# Shaping a nanobody against a YbjN domain-containing protein

The target is a YbjN domain-containing protein from Clostridia, possibly a single domain of it: MAEHWEAGFLGFLEVVLREISSDTQLDLGDQEDDQPVLRCILPVLRGGQVELPMEITVEHLKEGSSQLQIYCLLFDSIPPAAVPEVEKIIMRLNEFITLGHFGIYYRSRQIFFNHAYTVETETNSEGVLKNIGVTLDIIMETVDNAYDLLQKAVDMEITCAEAVEKNLVLVQ

The starting nanobody is: DVQLQASGGGSVQAGGSLRLSCVASQNISDALFAGWYRQVPGSQRERVALIVGKRTIYAGSVEGRFTISRDNAKNSIYLQMNNLKPEDSAVYYCRAFYTGGYWGQGTQVTVSS

Predicted starting complex, target first:
């Protein structure tokens, strides 16, 4: 039941998201214990000028409960010299974000946005689908609002102190 | 169920403009995406423009000439079509996806040389 529901839900979501991005693809993996991953590339940043790679997974937790996770890749292989100021800016951005968070995968030097939440799998899937729609809208807006600042930080054109001075991040 | 009512089609000469309207019976801001498709007889419907959240996506053949917009207070989406070409002649359908996908009735656009 739980494994069938998770893969079935991602399969349905694949059909829906292909209307937004024809590159949407559900990767079931080759082995029995591989976690299915729904991948899409959304042309939704900077007025559609920048694509946002996104991955969605659903993991079984226990009977009647699963974890839905949404992962977005913003920047890959950023300069090592940019990492210290990017870290500071990310901490400032995250302070006022109520849904999800920005982070860095240090081995690959990727900047990402990630959000995960639990869903009830025994209830009407209509409610789960509606909630993911609202969640995606919030994520896209959050990432889009931060994108230009993060780009400047990656390019070493701004420090966190300068971003604070220019009111590009909120402070307490 | 959601009802979608499309209007604003008609006949214009090449280079002209038209504005299509689509009114939804439910809050259009609740849709995952909404937009416009078009179809010529014998072909599949093709995507023309979508709104996804606050973002817009256009087919390459209409980019720069068409503008999609949304008015949440009126539960409506619009397609402003400028510099129309004979190749734009089609039946235009509005589309909205909430937890299921819904189509409006088509509205005919005819562009003459």
């Amino acid at each position: 039941m739980a494994e069938h529901w998770e893969a079935g839900f991602l399969g349905f979501l694949e059909v829906v998201l292909r209307e937004i991005s024809s590159d949407t693809q559900l990767d079931l993996g080759d082995q029995e214990d591989d976690q299915p991953v729904l991948r899409c590339i959304l042309p939704v940043l900077r007025g559609g000028q920048v694509e946002l790679p996104m991955e969605i997974t659903v993991e079984h937790l226990k009977e009647g409960s699963s974890q839905l996770q949404i992962y977005c890749l913003l920047f890959d292989s950023i300069p090592p010299a940019a990492v210290p100021e990017v870290e500071k800016i990310i901490m400032r951005l995250n302070e006022f974000i109520t849904l999800g968070h920005f982070g860095i995968y240090y081995r690959s030097r990727q900047i990402f946005f990630n959000h995960a939440y639990t869903v009830e799998t025994e209830t009407n899937s209509e409610g789960v689908l509606k909630n993911i729609g609202v969640t995606l809208d919030i994520i896209m807006e959050t990432v889009d609002n931060a994108y230009d600042l993060l780009q400047k930080a990656v390019d070493m054109e701004i420090t966190c102190a300068e971003a604070v001075e220019k009111n590009l991040v909120l402070v307490q | 169920d959601v009802q979608l009512q499309a209007s604003g089609g008609g006949s214009v000469q090449a280079g002209g403009s038209l504005r299509l309207s689509c009114v939804a019976s439910q809050n259009i801001s609740d849709a995952l995406f909404a937009g416009w498709y078009r179809q010529v007889p014998g072909s599949q419907r093709e995507r023309v423009a979508l709104i996804v959240g606050k973002r817009t996506i256009y087919a390459g053949s209409v980019e720069g000439r068409f503008t999609i917009s949304r008015d949440n207070a009126k539960n409506s989406i619009y397609l402003q079509m400028n510099n129309l070409k004979p190749e734009d002649s089609a039946v235009y359908y509005c589309r909205a996806f909430y937890t299921g996908g819904y189509w409006g009735q088509g509205t005919q656009v005819t562009v003459s040389s």

The site is largely helical. It combines nonpolar target residues such as Val16, Ile20 and Leu129 with charged ones such as Glu19 and Glu141, while a strand contributes Pro43 and Val44. The nanobody meets it with its three variable loops, CDR1 to CDR3, and part of its framework. Numbering is sequential along each chain, not by an antibody scheme.

All structures and binding outcomes here come from computation, not experiment. Each candidate is built on, and compared with, the best design so far, called the reference.

## 1. L32V

With L32V, predicted affinity is lower, and the starting design remains the reference. Leu32 in CDR1 only grazes target Val16 and Gly133. The candidate has no reliable modelled placement, so its contacts cannot explain the loss.

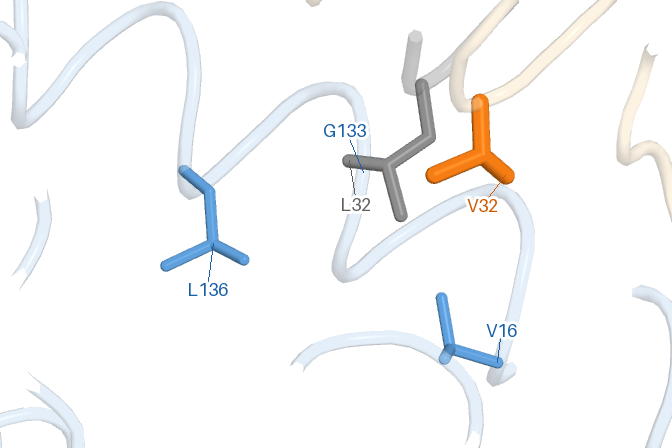
L32V near target Val16, Gly133 and Leu136, with the old side chain gray, the new one orange and target residues blue. Dashes in these pictures mark polar contacts in a single prediction; the discussion ignores those that don't recur across predictions.

## 2. V52L

V52L gives higher predicted affinity and becomes the reference. Both side chains at this CDR2 position rest against target Ile20 and Met140, but the longer leucine may fill the nonpolar space better. Elsewhere, binder Tyr37 gains packing against target Glu19, and binder Ile57 against target Val44.

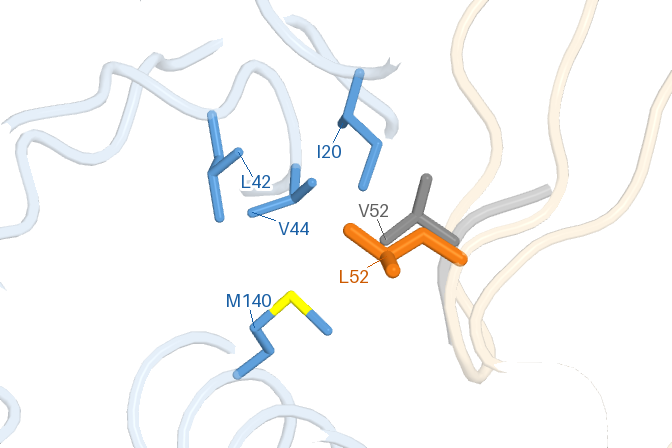
V52L beside target Ile20, Leu42, Val44 and Met140.

## 3. I57F and Y98W

Pairing I57F with Y98W makes predicted affinity much lower, and neither is kept. In the reference, Ile57 in CDR2 lies against target Pro43 and Val44, while Tyr98 in CDR3 skims target Leu129. Both replacements add bulk, but without a dependable model neither can be singled out.

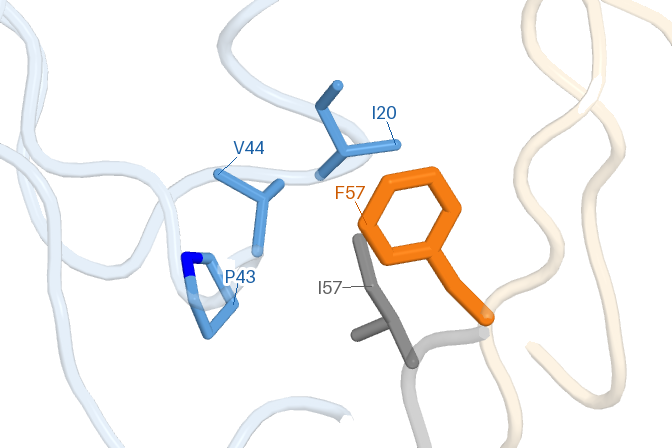
I57F beside target Ile20, Pro43 and Val44.

## 4. G53S and I57F

The candidate carrying G53S and I57F has much lower predicted affinity and is set aside. Serine adds a side chain where Gly53 in CDR2 just reaches target Asp137, and phenylalanine adds a ring beside the target strand. Crowding is possible, though the new binding geometry is uncertain.

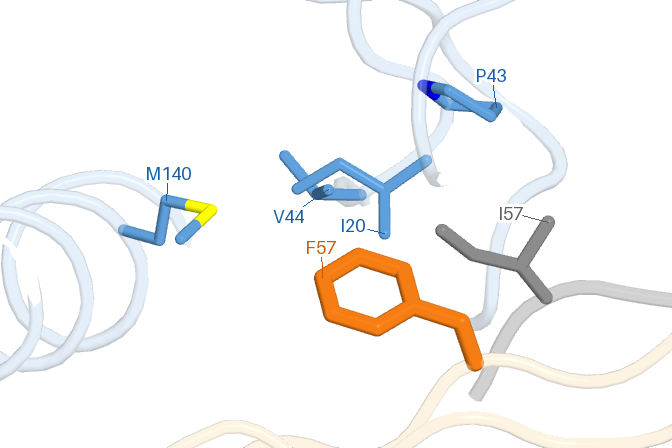
I57F with target Ile20, Pro43, Val44 and Met140.

## 5. G53S, F97I and T99L

Together, G53S, F97I and T99L lower predicted affinity greatly, so the reference stands. Its CDR3 sets Phe97 against target Val16 and Leu129, and Thr99 against target Glu126 and Leu129. The candidate cannot be placed with confidence, leaving the cause unresolved.

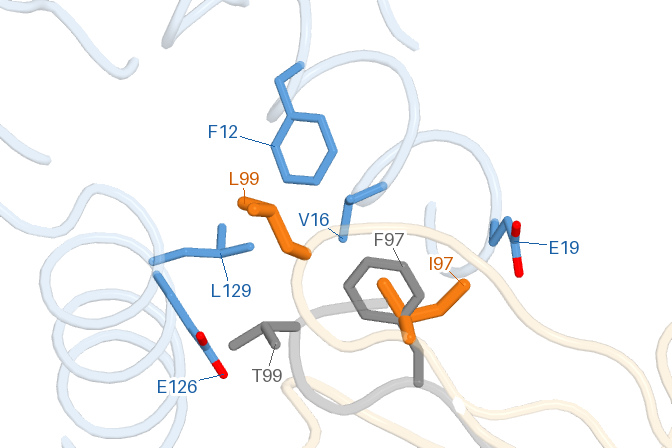
T99L and F97I near target Phe12, Val16, Glu19, Glu126 and Leu129.

## 6. L32V and F97V

For L32V with F97V, predicted affinity is far lower, and both are dropped. Each shrinks a binder side chain near target Val16. This may leave nonpolar surface poorly covered, but no trustworthy complex is available to show it.

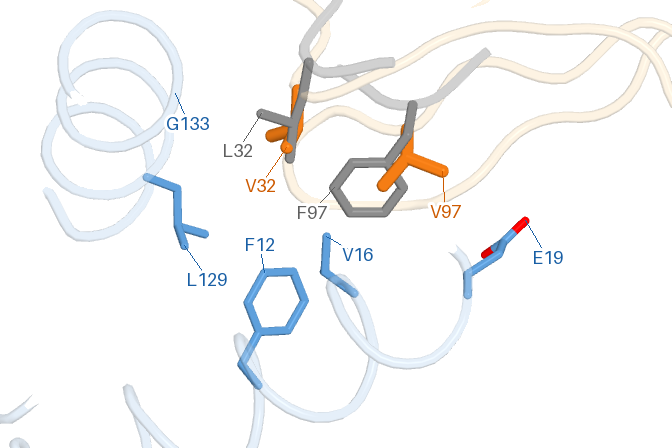
F97V and L32V near target Phe12, Val16, Leu129 and Gly133.

## 7. F33L and T99L

Combining F33L and T99L yields much higher predicted affinity and a new reference. Leu33 in CDR1 keeps the phenylalanine's contacts with target Glu19 and Ile20 and adds Val16. Binder Leu99 keeps the threonine's contacts with target Glu126 and Leu129 and adds Ser125.

Binder Leu32 now settles against target Val16 and Leu129, and binder Leu50 against Glu19, although the packing gained by Tyr37 and Ile57 in candidate 2 is lost. The leucines plausibly fit the helical surface more closely, but their contributions cannot be separated.

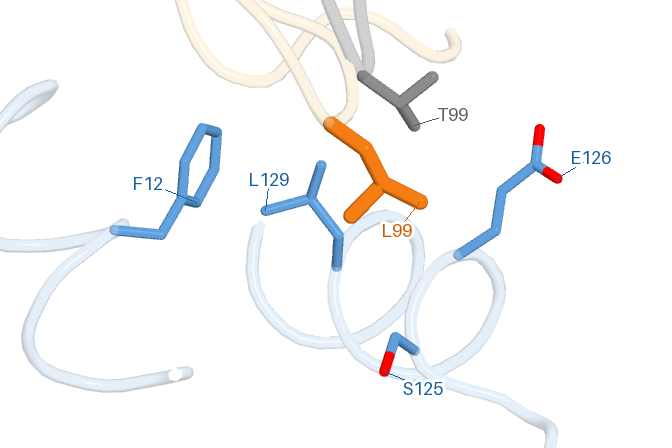
T99L beside target Phe12, Ser125, Glu126 and Leu129.

## 8. I57F and F97I

With I57F and F97I, predicted affinity is much lower, and the reference is unchanged. Binder Phe57 adds target Val44 to the isoleucine's contacts with Ile20 and Pro43. Binder Ile97, however, meets target Phe12 in place of Val16 and Glu19. Binder Arg47 also loses its hydrogen bond to the target Ile20 backbone, and binder Arg55 its salt bridge to target Glu141. These losses may outweigh the new packing.

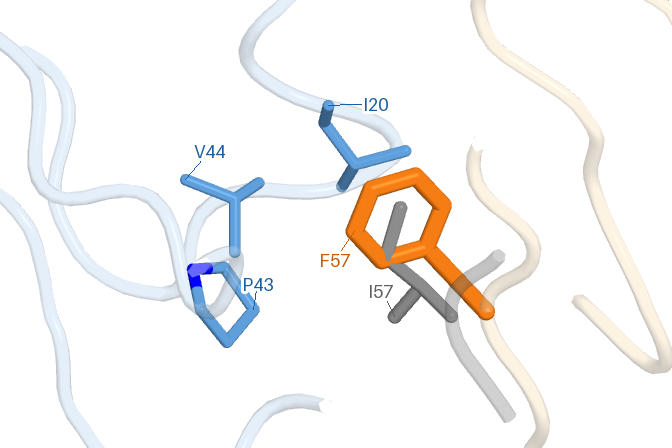
I57F next to target Ile20, Pro43 and Val44.

## 9. L32V, G53S and Y98W

The replacements L32V, G53S and Y98W give far lower predicted affinity and are discarded. Binder Val32 adds contact with target Gly133 and binder Ser53 presses against target Asp137, while binder Trp98 stays peripheral. Meanwhile, binder Arg55 and Ile57 lose packing on the target strand, and Arg47 loses its bond to target Ile20. Local gains seem to come at a cost elsewhere.

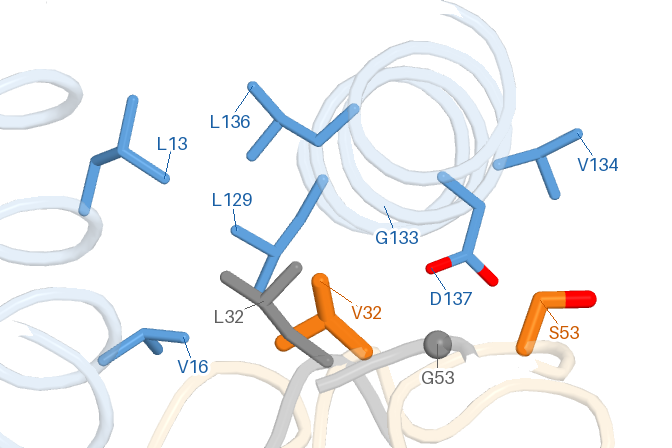
L32V and G53S near target Val16, Leu129, Gly133 and Asp137.

## 10. L32V

On the present reference, L32V alone lowers predicted affinity, so leucine stays. Either binder residue contacts target Val16 and Leu129, so the partners do not explain the difference. The shorter, beta-branched valine may simply fit less snugly.

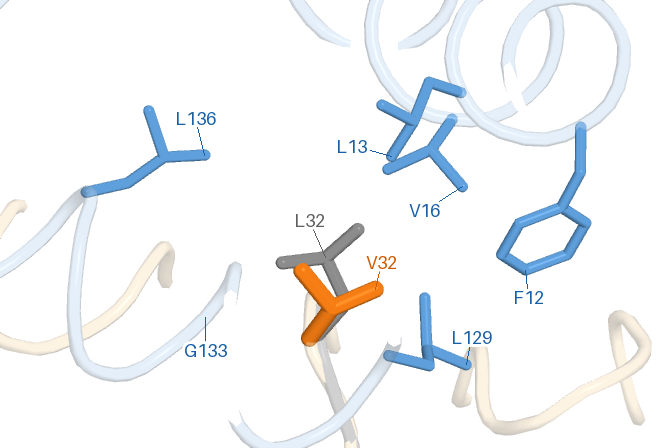
L32V among target Phe12, Leu13, Val16 and Leu129.

## 11. D30N, L32V and L99A

Predicted affinity for D30N, L32V and L99A together is lower, and none is retained. In CDR1, neutral Asn30 offers target Lys130 a hydrogen bond where Asp30 forms a salt bridge. Binder Val32 and Ala99 only brush the surface around target Leu129 that the leucines cover. Weaker charge pairing and thinner packing could both contribute.

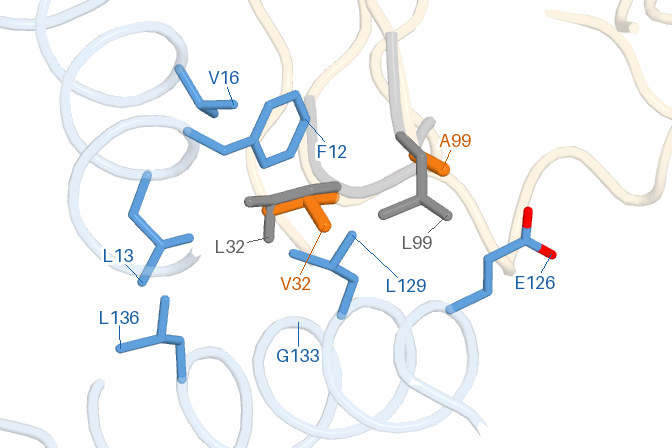
L32V and L99A near target Phe12, Val16, Glu126 and Leu129.

## 12. F97L, Y98W and L99V

Introducing F97L, Y98W and L99V leaves predicted affinity much lower, and the reference holds. In CDR3, Leu97 keeps target Val16 but loses Glu19, Val99 gives up Ser125 and Glu126, and Trp98 remains marginal. Binder Leu32 also loses its packing against target Leu129. The smaller side chains at 97 and 99 probably cover the helices less well.

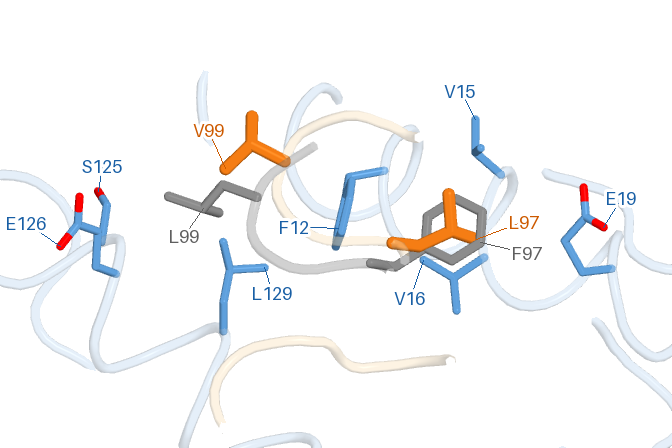
L99V and F97L near target Val16, Glu19, Ser125, Glu126 and Leu129.

## 13. G53S

G53S by itself gives far lower predicted affinity, so glycine stays. Binder Ser53 hydrogen-bonds to target Asp137, which glycine scarcely reaches. Yet the nanobody shifts, and its Arg47 and Arg55 lose hydrogen bonds to the target backbone at Ile20 and Met140, respectively. Glycine may permit an approach or loop shape worth more than the new bonding.

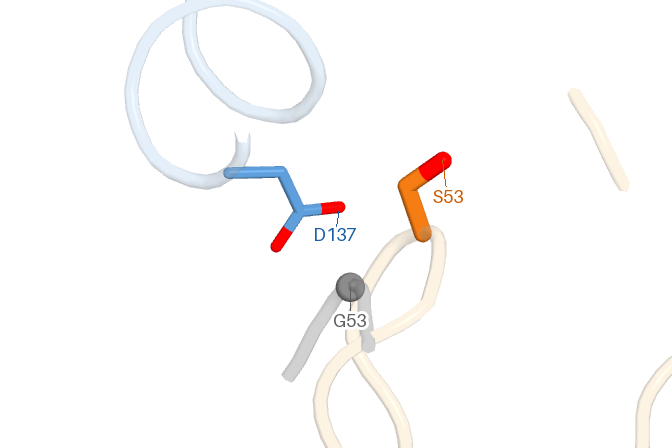
G53S beside target Asp137.

## 14. L99I

After L99I, predicted affinity is lower, and leucine is retained. Binder Ile99 keeps target Leu129 but trades Ser125 and Glu126 for Phe12. Because the two side chains are isomers, the result suggests that branching matters here as well as nonpolar character.

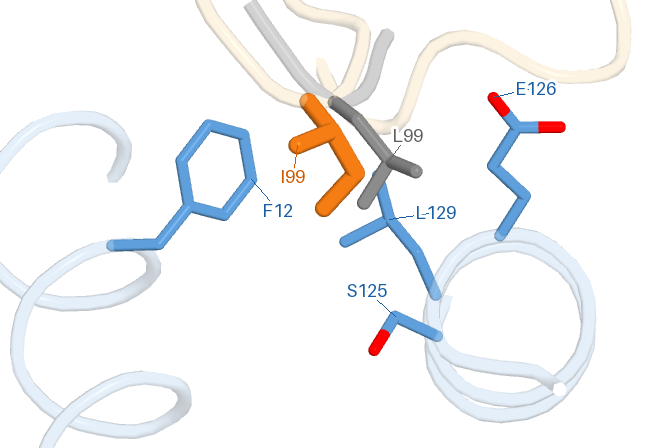
L99I with target Phe12, Ser125, Glu126 and Leu129.

## 15. D30N, L50I and R55P

The combination of D30N, L50I and R55P has much lower predicted affinity and is rejected. It removes the binder charges that pair with target Lys130, Glu141 and Asp144, and reshapes the CDR2 side chain lying against target Glu19 and Ile20. Proline could also distort that loop. No credible placement emerges to distinguish these effects.

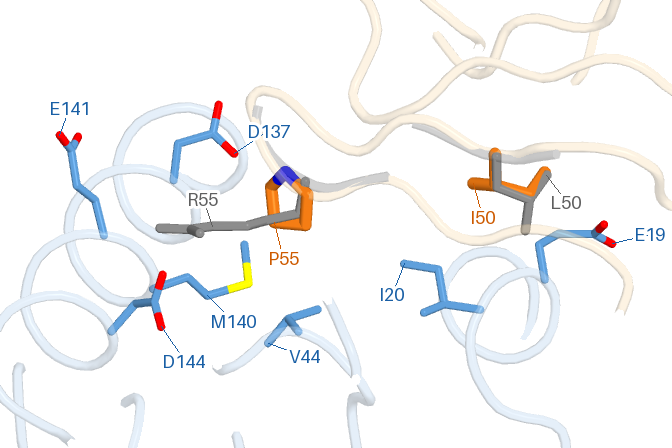
R55P and L50I near target Glu19, Ile20, Met140, Glu141 and Asp144.

## 16. R55N, I57F and G101S

With R55N, I57F and G101S, predicted affinity is higher, and this candidate becomes the reference. Binder Asn55 keeps contact with target Val44 but surrenders the arginine's interactions with Met140, Glu141 and Asp144. Neighbouring binder Lys54 gains a salt bridge to Glu141. Binder Phe57 spans target Ile20, Pro43 and now Val44, while position 101 in CDR3 has no persistent contact before or after.

Phe57 also appears in candidates 3, 4 and 8, so its value may depend on the accompanying replacements. None of these three changes can take sole credit.

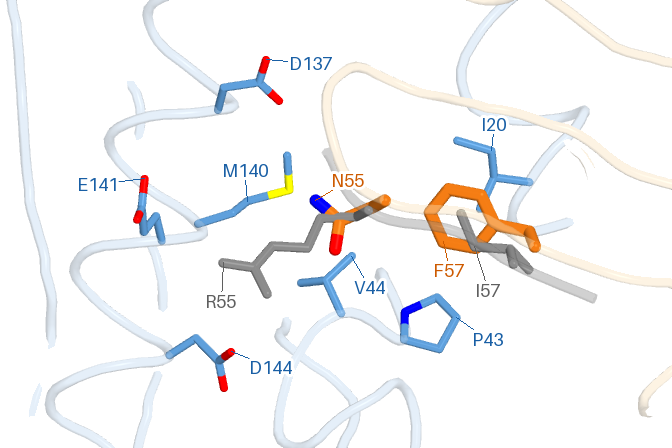
R55N and I57F near target Ile20, Pro43, Val44, Met140 and Glu141.

## What the target wants

Candidate 16 is the best overall, with much higher predicted affinity than the start and a confidently modelled interface. It carries F33L, V52L, R55N, I57F, T99L and G101S.

Its sequence is: DVQLQASGGGSVQAGGSLRLSCVASQNISDALLAGWYRQVPGSQRERVALILGKNTFYAGSVEGRFTISRDNAKNSIYLQMNNLKPEDSAVYYCRAFYLGSYWGQGTQVTVSS

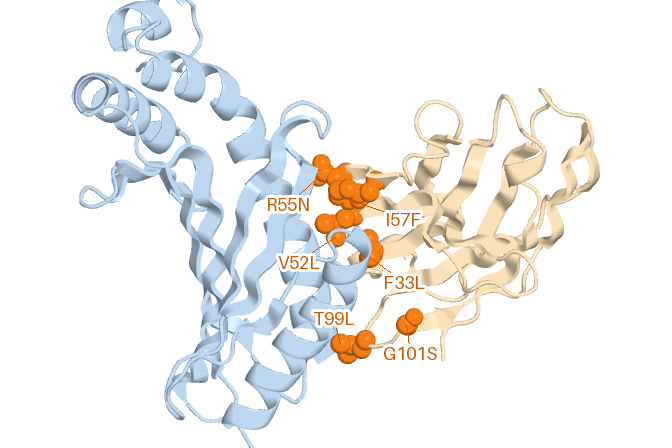
The final complex, with the target pale blue, the binder pale orange and side chains that differ from the start as orange spheres.

The predictions favor closely fitted nonpolar side chains over target Val16, Ile20 and Leu129: leucines at binder positions 32, 33, 50, 52 and 99, with phenylalanine at 97. Single replacements support leucine at 32, 52 and 99, while evidence for the others comes from combinations. Binder Phe57 covers the target strand in a design that also has Asn55 and Ser101.

Polar partners complete the modelled interface. Binder Tyr37, Arg47 and Arg95, never varied here, engage target Glu19, while binder Asp30 pairs with target Lys130 and binder Lys54 with target Glu141.

The predictions disfavor valine at binder position 32, isoleucine at 99 and serine in place of Gly53. Every combination that replaces Phe97, shrinks Leu99 or introduces Trp98 also has lower predicted affinity. An added hydrogen bond is unlikely to help if it displaces the rest of the interface.